Interviewer: What surface of the target does the binder cover?

Designer: A patch of helix, strand and loop on a polymerase beta nucleotidyltransferase domain-containing protein from Prevotellaceae. The binder is a nanobody. All structures and binding effects here are computed, not measured.

Interviewer: I have both sequences, numbered sequentially along each chain rather than by an antibody scheme.

Target: MAEFGIEDEYMEELLDILRQLPEIEQAVVYGSRARGDYHRTSDIDLLLYGEKLTDEVVSTLRTKLYYSRIPYLFDLNIFDNLTNPTFINNVKRDGKVLYSR

Starting nanobody: QVQLVESGGGLVQSGDSLRLSCTASGRISRAFTMGWYRQAPGKRRELVADIFLNGVTNYADSVKGRFTISRDNTKDTVYLQMNSLKPEDTAVYYCNALALSDMTEYWGKGTQVTVSS

Predicted starting complex, target first:
């Protein structure tokens, strides 16, 4: 079964990568993958939460995803860096939990 | 069971202040948003203010400058300081939270605020 349009093999690899970074406590999918109106080439939009999560940890995640077998591009945002109320409301409306530690 | 418990409502005179508080219990730890909606008789429920976990706030135009929302994340509590109250602010005020853990919206039972002229 393809959650968020992500094939099971790639989902398992994504989850394994996320588990390697303990500062990431939760990942929420938003955007077209959460709504179900994505195209095959749509980015995977992730909102990341963690009390100790930093830009450096996200940079490490980008590197791990770049060298992975996952064939999708990721748009990664940190929960604590959000400042735009419109964006926050969109995540409130559409967001779905992909991963919890 | 997740519950939101409001307090602080009451009857006041025009120009007075009130402070509402709302505490989340159960599984709403670290709510993505917490906030306040209100509903006057015969009207639709409307957003008053909400506050994001990192402190970003959003206010309805009708309350900007008079109301201040804040939250204490260690207690899972949201506050609404309501100053310069007007009869038009009369409504049932409902606490609302979007739980980060499951992205589910939760509502309190409401507290009455009545502002007499």
């Amino acid at each position: 079964m393809a959650e968020f349009g992500i094939e099971d093999e790639y989902m398992e690899e994504l989850l394994d990568i996320l588990r390697q970074l303990p500062e990431i406590e939760q990942a929420v999918v938003y955007g077209s993958r959460a709504r179900g109106d994505y195209h095959r080439t749509s980015d995977i939009d992730l909102l990341l939460y963690g009390e100790k999560l930093t830009d450096e940890v996200v940079s490490t995640l980008r590197t791990k995803l770049y060298y992975s077998r996952i064939p999708y591009l990721f748009d990664l945002n940190i929960f604590d860096n959000l400042t735009n109320p419109t964006f926050i409301n969109n995540v409130k409306r559409d967001g779905k939990v992909l991963y919890s530690r | 069971q997740v519950q939101l418990v409001e307090s602080g409502g009451g009857l006041v005179q025009s120009g007075d202040s009130l402070r509402l508080s709302c505490t989340a219990s159960g599984r709403i730890s670290r709510a993505f948003t917490m906030g306040w909606y209100r509903q006057a008789p015969g009207k639709r429920r409307e957003l008053v203010a909400d506050i994001f976990l990192n402190g970003v706030t959003n206010y309805a135009d009708s309350v900007k400058g008079r109301f201040t929302i804040s939250r204490d994340n260690t207690k899972d509590t949201v506050y609404l300081q309501m100053n310069s109250l007007k009869p038009e602010d009369t409504a049932v005020y409902y606490c609302n939270a979007l739980a980060l853990s499951d992205m589910t919206e939760y509502w309190g039972k409401g507290t009455q605020v009545t502002v007499s002229s």

Where do they meet?

Designer: In CDR1, the binder's Arg30 pairs with the target's Glu25 and Glu51, while Phe32 lies against Leu47, Phe79, Ile88, Val91 and Lys92. CDR2 covers the target from Tyr49 and Phe79 across to Ile88, and its Asp50 forms a salt bridge with Lys92. CDR3 reaches the target's Gln26, Tyr49 and Val91. Every substitution is in the binder, made on the best design so far, the incumbent.

Interviewer: Classify the Thr33→Ser variant as affinity-enhancing, affinity-reducing or neutral.

Designer: Affinity-enhancing, by prediction, so it becomes the incumbent. In CDR1, threonine hydrogen-bonds to the target's Lys92, whereas serine simply rests against it. The binder's Asn54 and Val56 gain contact with the target's Phe79 and Pro85, respectively, so dropping a methyl group may let the loops settle closer.

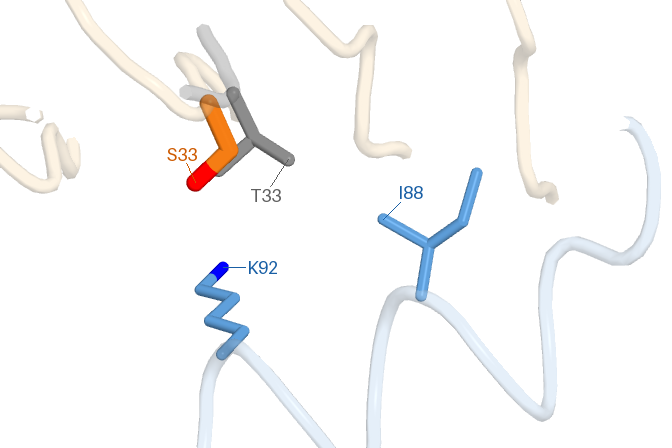
Thr33→Ser beside the target's Ile88 and Lys92, with the old side chain gray, the new one orange and target residues blue. Only one of the repeated predictions is pictured each time, with dashes for its possible hydrogen bonds; the discussion ignores those that don't recur across predictions.

Interviewer: Gain, loss or no change from Phe52→Arg?

Designer: A large predicted loss, with no reliable binding arrangement. This CDR2 ring lies against the target's Ile88. Arginine probably brings an unwelcome charge to a hydrophobic spot near the target's positive Lys92.

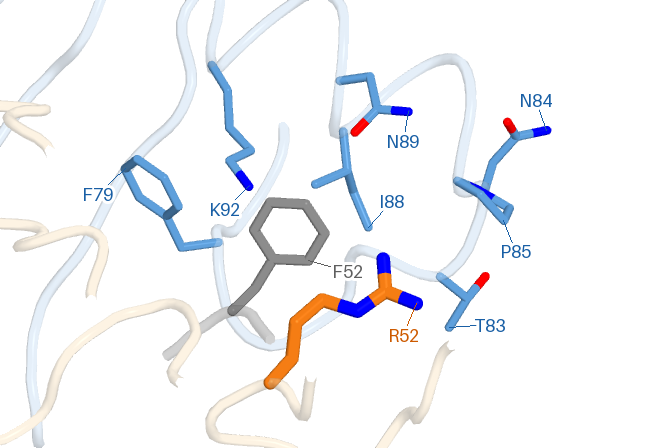
Phe52→Arg with the target's Phe79, Pro85, Ile88 and Lys92.

Interviewer: What's the likely effect of Asn54→Lys/Leu98→Pro?

Designer: Likely a large loss in binding, and the complex cannot be modelled with confidence. Asn54 in CDR2 hydrogen-bonds to the target backbone at Phe79 and Leu82, and Leu98 in CDR3 touches the target's Lys92. Lysine may forfeit those bonds and proline may distort CDR3, but their effects cannot be separated.

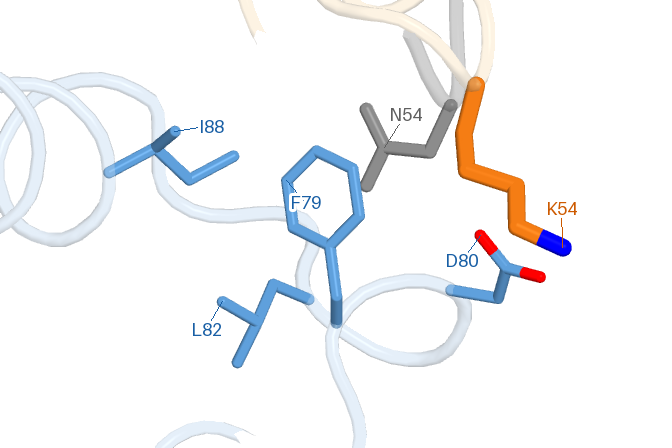
Asn54→Lys, laid onto the earlier design's pose, with the target's Phe79, Asp80 and Leu82.

Interviewer: How would you classify Arg30→Lys?

Designer: As affinity-enhancing in the prediction, and it is carried forward. Lysine keeps the salt bridge to the target's Glu51 and the contact with Tyr49, but gives up the hydrogen bond to that tyrosine. Positive charge suits this acidic edge, though the contacts don't explain why lysine does better.

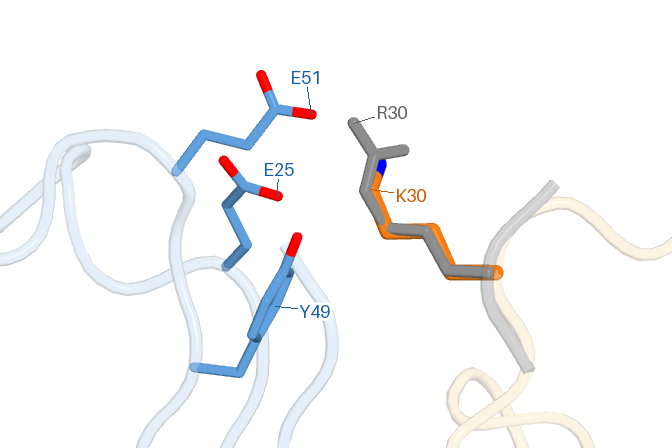
Arg30→Lys with the target's Glu25, Tyr49 and Glu51.

Interviewer: Gain, loss or no change from Leu100→Ile?

Designer: A predicted loss. This CDR3 leucine touches the target's Gln26 and Tyr49, and isoleucine keeps only Tyr49. The binder's Lys30 also leaves that tyrosine, although Met103 picks up the target's Val91. Branching nearer the backbone seems to fit less well.

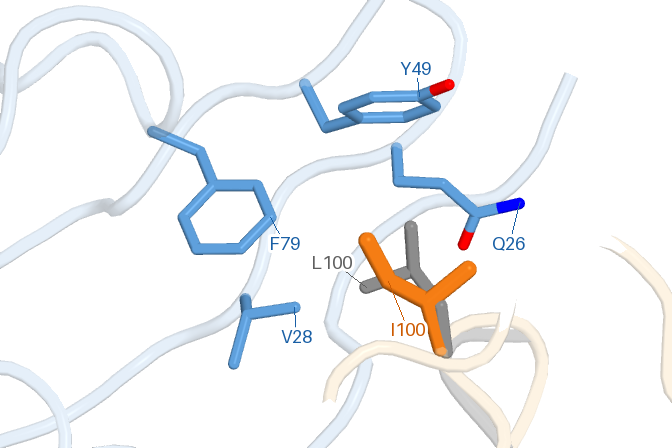
Leu100→Ile with the target's Gln26, Val28, Tyr49 and Phe79.

Interviewer: What's the likely effect of Ser33→Gly?

Designer: Likely a loss in binding. Serine touches the target's Lys92, while glycine makes no lasting contact and may loosen CDR1. Given the threonine result, this position appears to favor a small side chain over either a branched one or none.

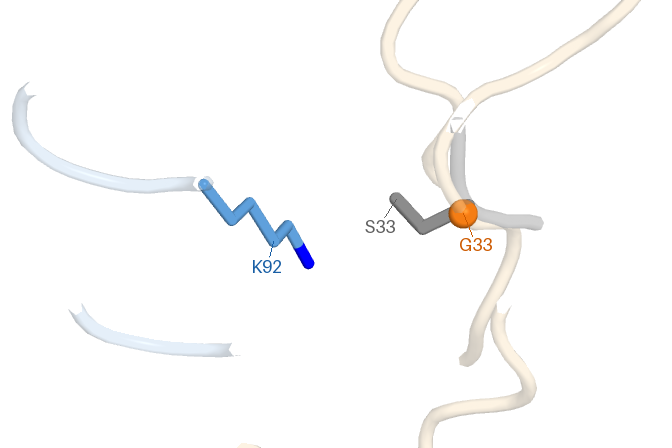
Ser33→Gly with the target's Lys92.

Interviewer: Is Leu53→Ile/Asp102→Leu enhancing, reducing or neutral?

Designer: Strongly affinity-reducing, by prediction, with no dependable placement on the target. Leu53 in CDR2 sits against the target's Tyr49 and Phe79, while Asp102 in CDR3 only grazes its Val97. The leucine is more involved in the interface, but this pair alone cannot assign the blame.

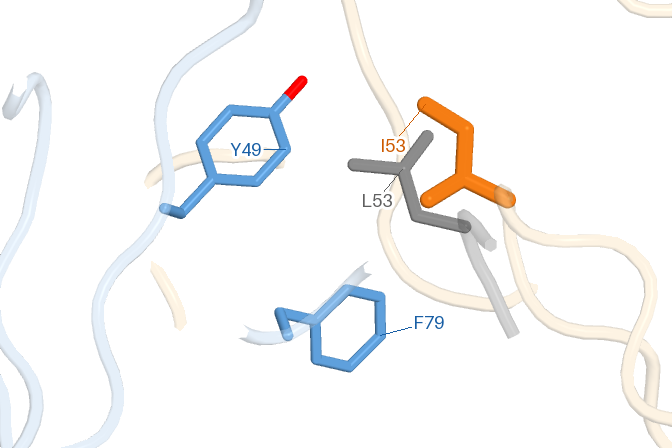
Leu53→Ile with the target's Tyr49 and Phe79.

Interviewer: Gain, loss or no change from Leu100→Asp?

Designer: A large computed loss. Aspartate shows a backbone hydrogen bond to the target's Gln26 but loses leucine's packing against Gln26 and Tyr49. The binder's Met103 also leaves the target's Val28. A short, charged group is probably a poor cover for the tyrosine ring.

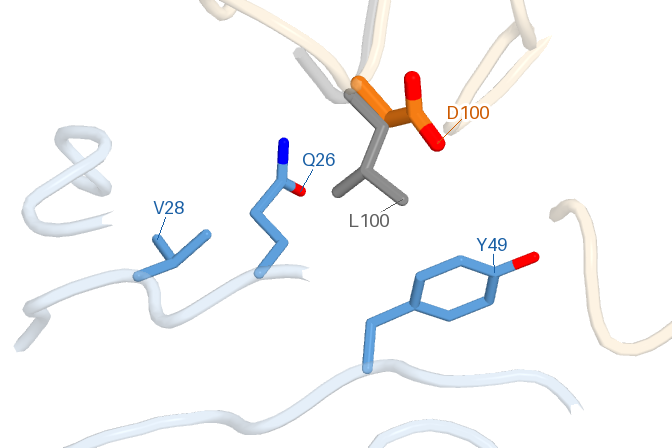
Leu100→Asp with the target's Gln26, Val28 and Tyr49.

Interviewer: What's the likely effect of Phe32→Trp?

Designer: Likely a large loss in binding. Tryptophan keeps the target's Leu47, Phe79 and Val91 but loses Ile88 and Lys92. A new hydrogen bond from the binder's Ser33 to Lys92 does not compensate. The larger ring presumably cannot sit in this hydrophobic patch as phenylalanine does.

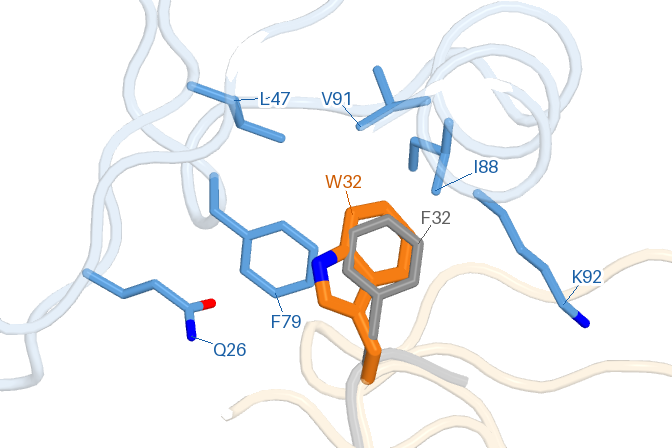
Phe32→Trp with the target's Leu47, Phe79, Ile88, Val91 and Lys92.

Interviewer: Classify Leu53→Ile on its own.

Designer: Strongly affinity-reducing in the model, so it can do harm without the substitution at 102. Both side chains touch the target's Tyr49 and Phe79, so the contacts offer no explanation. Leucine's shape may suit those rings better.

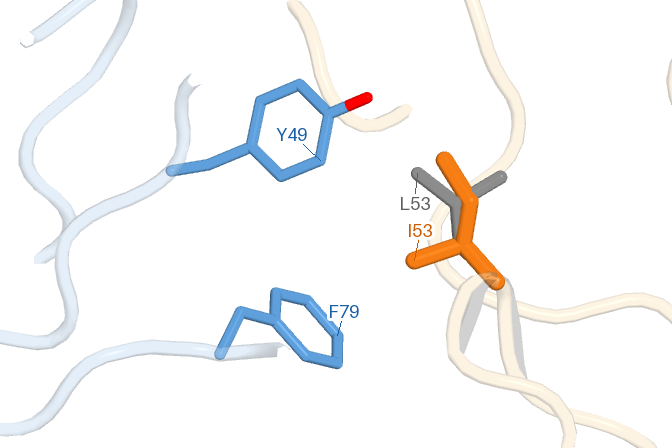
Leu53→Ile with the target's Tyr49 and Phe79.

Interviewer: Gain, loss or no change from Leu98→Val?

Designer: A predicted gain, making this the incumbent, with Ser33 and Lys30 retained. Valine touches the target's Lys92 just as leucine does. The contacts leave the gain unexplained, though a shorter hydrophobic group might give the lysine more room.

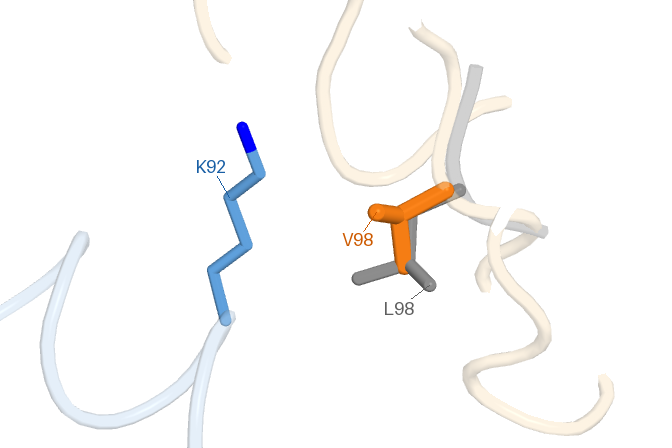
Leu98→Val with the target's Lys92.

Interviewer: What's the likely effect of Phe52→Leu?

Designer: Likely a large loss in binding. In this incumbent, the ring meets the target's Pro85, Ile88 and Asn89, whereas leucine meets Phe79 and Ile88. The binder's Phe32 and Val56 both lose Ile88, and Val56 loses Pro85 too. Hydrophobicity alone seems insufficient, perhaps because a flat ring also positions its neighbors.

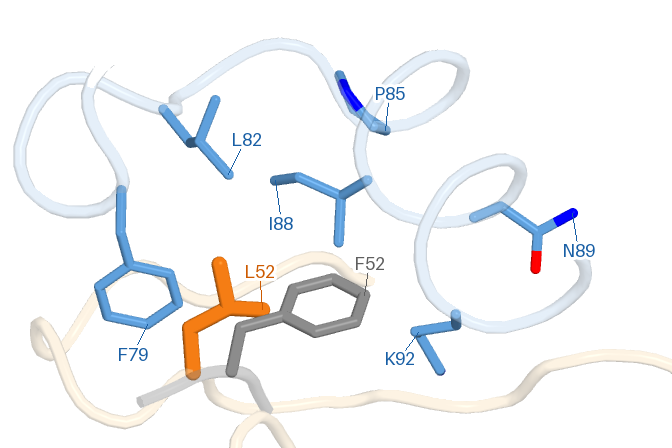
Phe52→Leu with the target's Phe79, Pro85, Ile88 and Asn89.

Interviewer: How does Phe32→Trp classify now that Val98 is in place?

Designer: As strongly affinity-reducing again, by prediction. Tryptophan reaches the target's Leu47 but once more gives up Ile88 and Lys92, and the binder's Met103 loses the target's Val28 and Gly95. A poor result in both backgrounds suggests a real size limit.

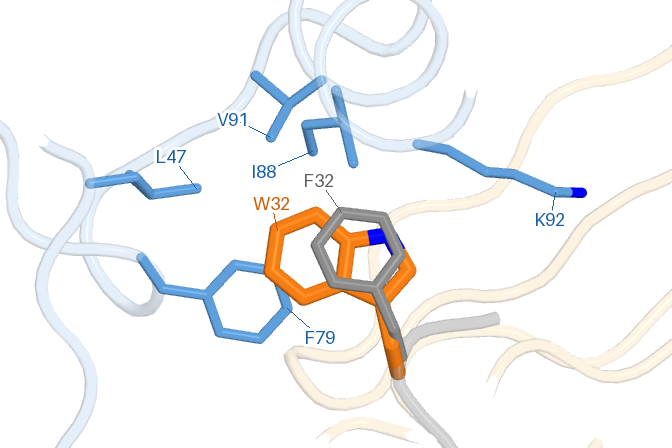
Phe32→Trp with the target's Leu47, Phe79, Ile88, Val91 and Lys92.

Interviewer: Gain, loss or no change from Glu105→Pro?

Designer: Essentially no predicted change, so the incumbent stays. This CDR3 glutamate only brushes the target's Lys92, and proline makes no persistent contact. Despite the opposite charges, so marginal a pairing apparently contributes little.

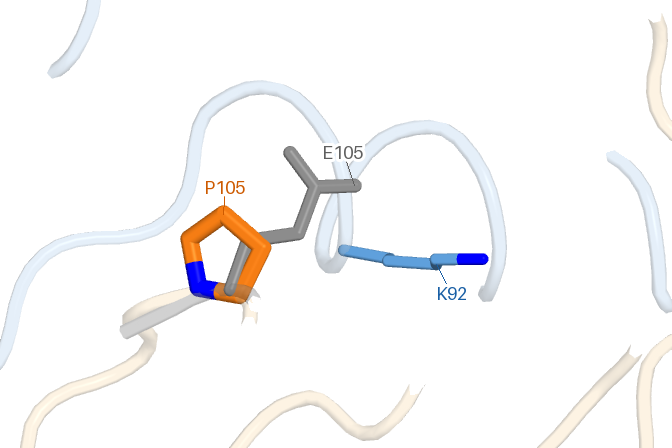
Glu105→Pro with the target's Lys92.

Interviewer: What's the likely effect of Phe52→Trp/Asp102→Ala?

Designer: Likely a large loss in binding. Tryptophan spreads onto the target's Leu82, Thr83 and Asn84, keeping Pro85 and Ile88 but losing Asn89. Alanine, like aspartate, only skims the target's Val97. Some contacts appear elsewhere, but the binder's Phe32 loses Val91, Val56 loses Thr83, and framework Tyr37 loses its hydrogen bond to Lys92. The bulky ring may displace its neighbors, although neither substitution is isolated.

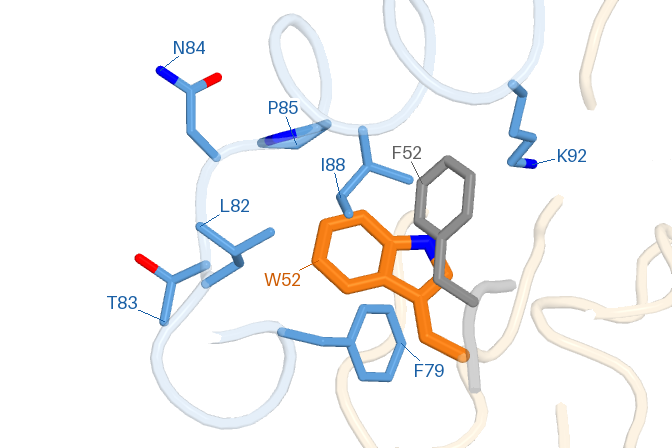
Phe52→Trp with the target's Leu82, Thr83, Asn84, Pro85 and Ile88.

Interviewer: Classify the Val56→Phe variant.

Designer: Strongly affinity-reducing, as modelled. This CDR2 valine fits against the target's Thr83, Pro85 and Ile88, and phenylalanine loses Thr83. The binder's Phe52 and Asn58 shift from the target's Pro85 toward Lys92 and Asn89, respectively, and Phe32 loses Ile88. That suggests crowding.

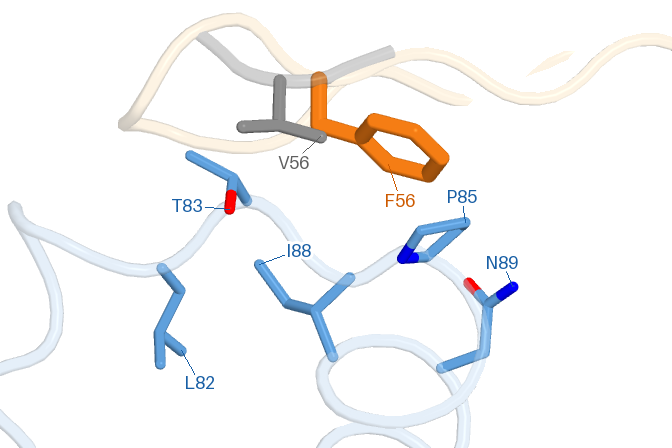
Val56→Phe with the target's Thr83, Pro85 and Ile88.

Interviewer: Gain, loss or no change from Lys30→Arg/Ser101→Leu?

Designer: A predicted loss. Arginine pairs with the target's Glu25 instead of Glu51, and hydrogen-bonds to Tyr49 instead of resting against it. At 101 in CDR3, either residue only grazes the target's Gln26, Val97 and Ser100. The result fits the earlier preference for lysine, but leucine could contribute.

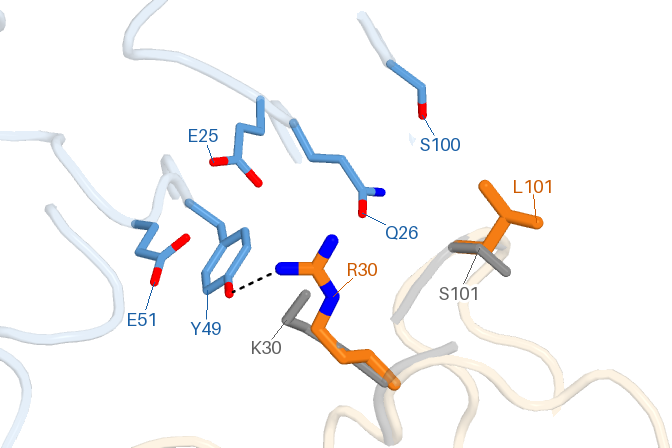
Lys30→Arg/Ser101→Leu with the target's Glu25, Gln26, Tyr49, Glu51 and Ser100.

Interviewer: What's the likely effect of Ser101→Thr?

Designer: Likely no real change in binding, and it is not kept. Threonine makes the same glancing contacts as serine, so its extra methyl group probably has little to press against.

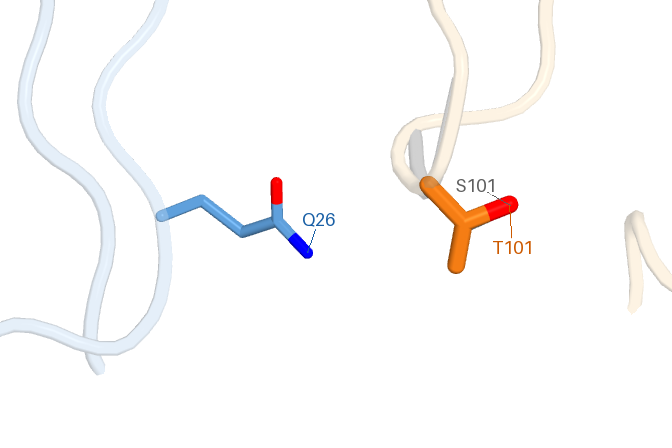
Ser101→Thr with the target's Gln26.

Interviewer: How would you classify Phe52→Tyr/Ala99→Pro?

Designer: As affinity-enhancing in the prediction, and both are kept. Tyrosine holds the target's Pro85 and Ile88, though not Asn89. Neither alanine nor proline at 99 makes steady contact with the target. Tyrosine preserves the ring's shape and proline may stiffen CDR3, but neither can take the credit alone.

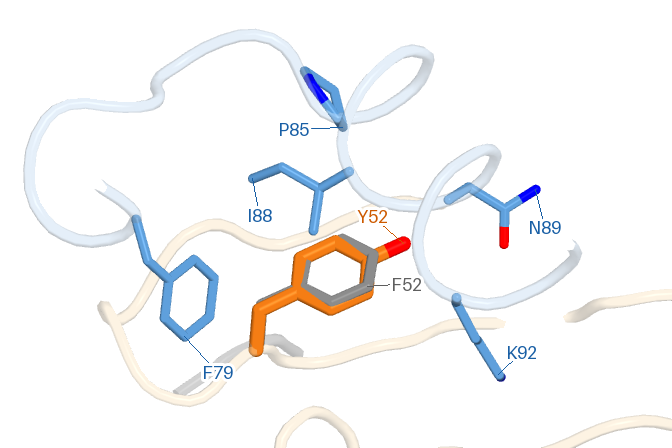
Phe52→Tyr with the target's Pro85, Ile88 and Asn89.

Interviewer: Which design comes out best overall?

Designer: That one, carrying Arg30→Lys/Thr33→Ser/Phe52→Tyr/Leu98→Val/Ala99→Pro. Its interface is modelled with confidence, and it is predicted to bind far better than the start.

Final nanobody: QVQLVESGGGLVQSGDSLRLSCTASGRISKAFSMGWYRQAPGKRRELVADIYLNGVTNYADSVKGRFTISRDNTKDTVYLQMNSLKPEDTAVYYCNAVPLSDMTEYWGKGTQVTVSS

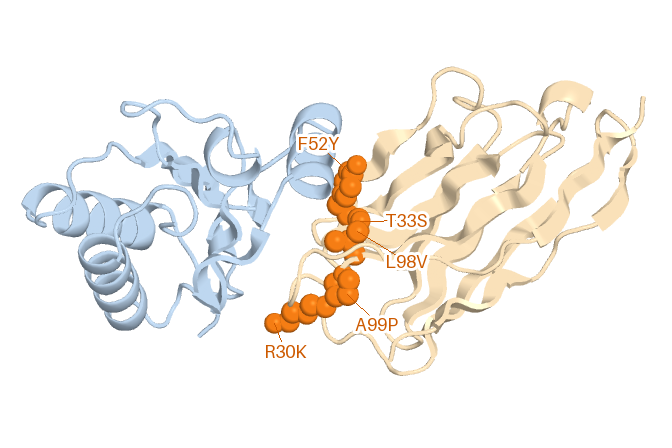
The final complex, with the target pale blue, the binder pale orange and side chains that differ from the start as orange spheres.

Interviewer: So what does this target want from a binder?

Designer: The predictions favor closely fitted hydrophobic side chains. That means Phe32 against the target's Phe79, Ile88 and Val91, phenylalanine or tyrosine at 52 over Pro85 and Ile88, and a compact Val56 beside it. Leucines at 53 and 100 cover the target's Tyr49, and Met103 lies against Val28 and Val91.

Around the target's Lys92 they favor the small Ser33 and Val98, and the best design also holds that lysine with Asp50 and hydrogen bonds from Tyr37 and Asn96. Lys30 suits the target's Glu25 and Glu51, while Asn54 bonds to the target backbone. Pro99 is favored only as tested, alongside Tyr52.

They argue against extra bulk at 32 and 56, and probably at 52, where leucine and arginine also fare badly. They also disfavor isoleucine at 53 or 100, aspartate at 100 and glycine at 33. At the fringe, threonine at 101 and proline at 105 make little predicted difference.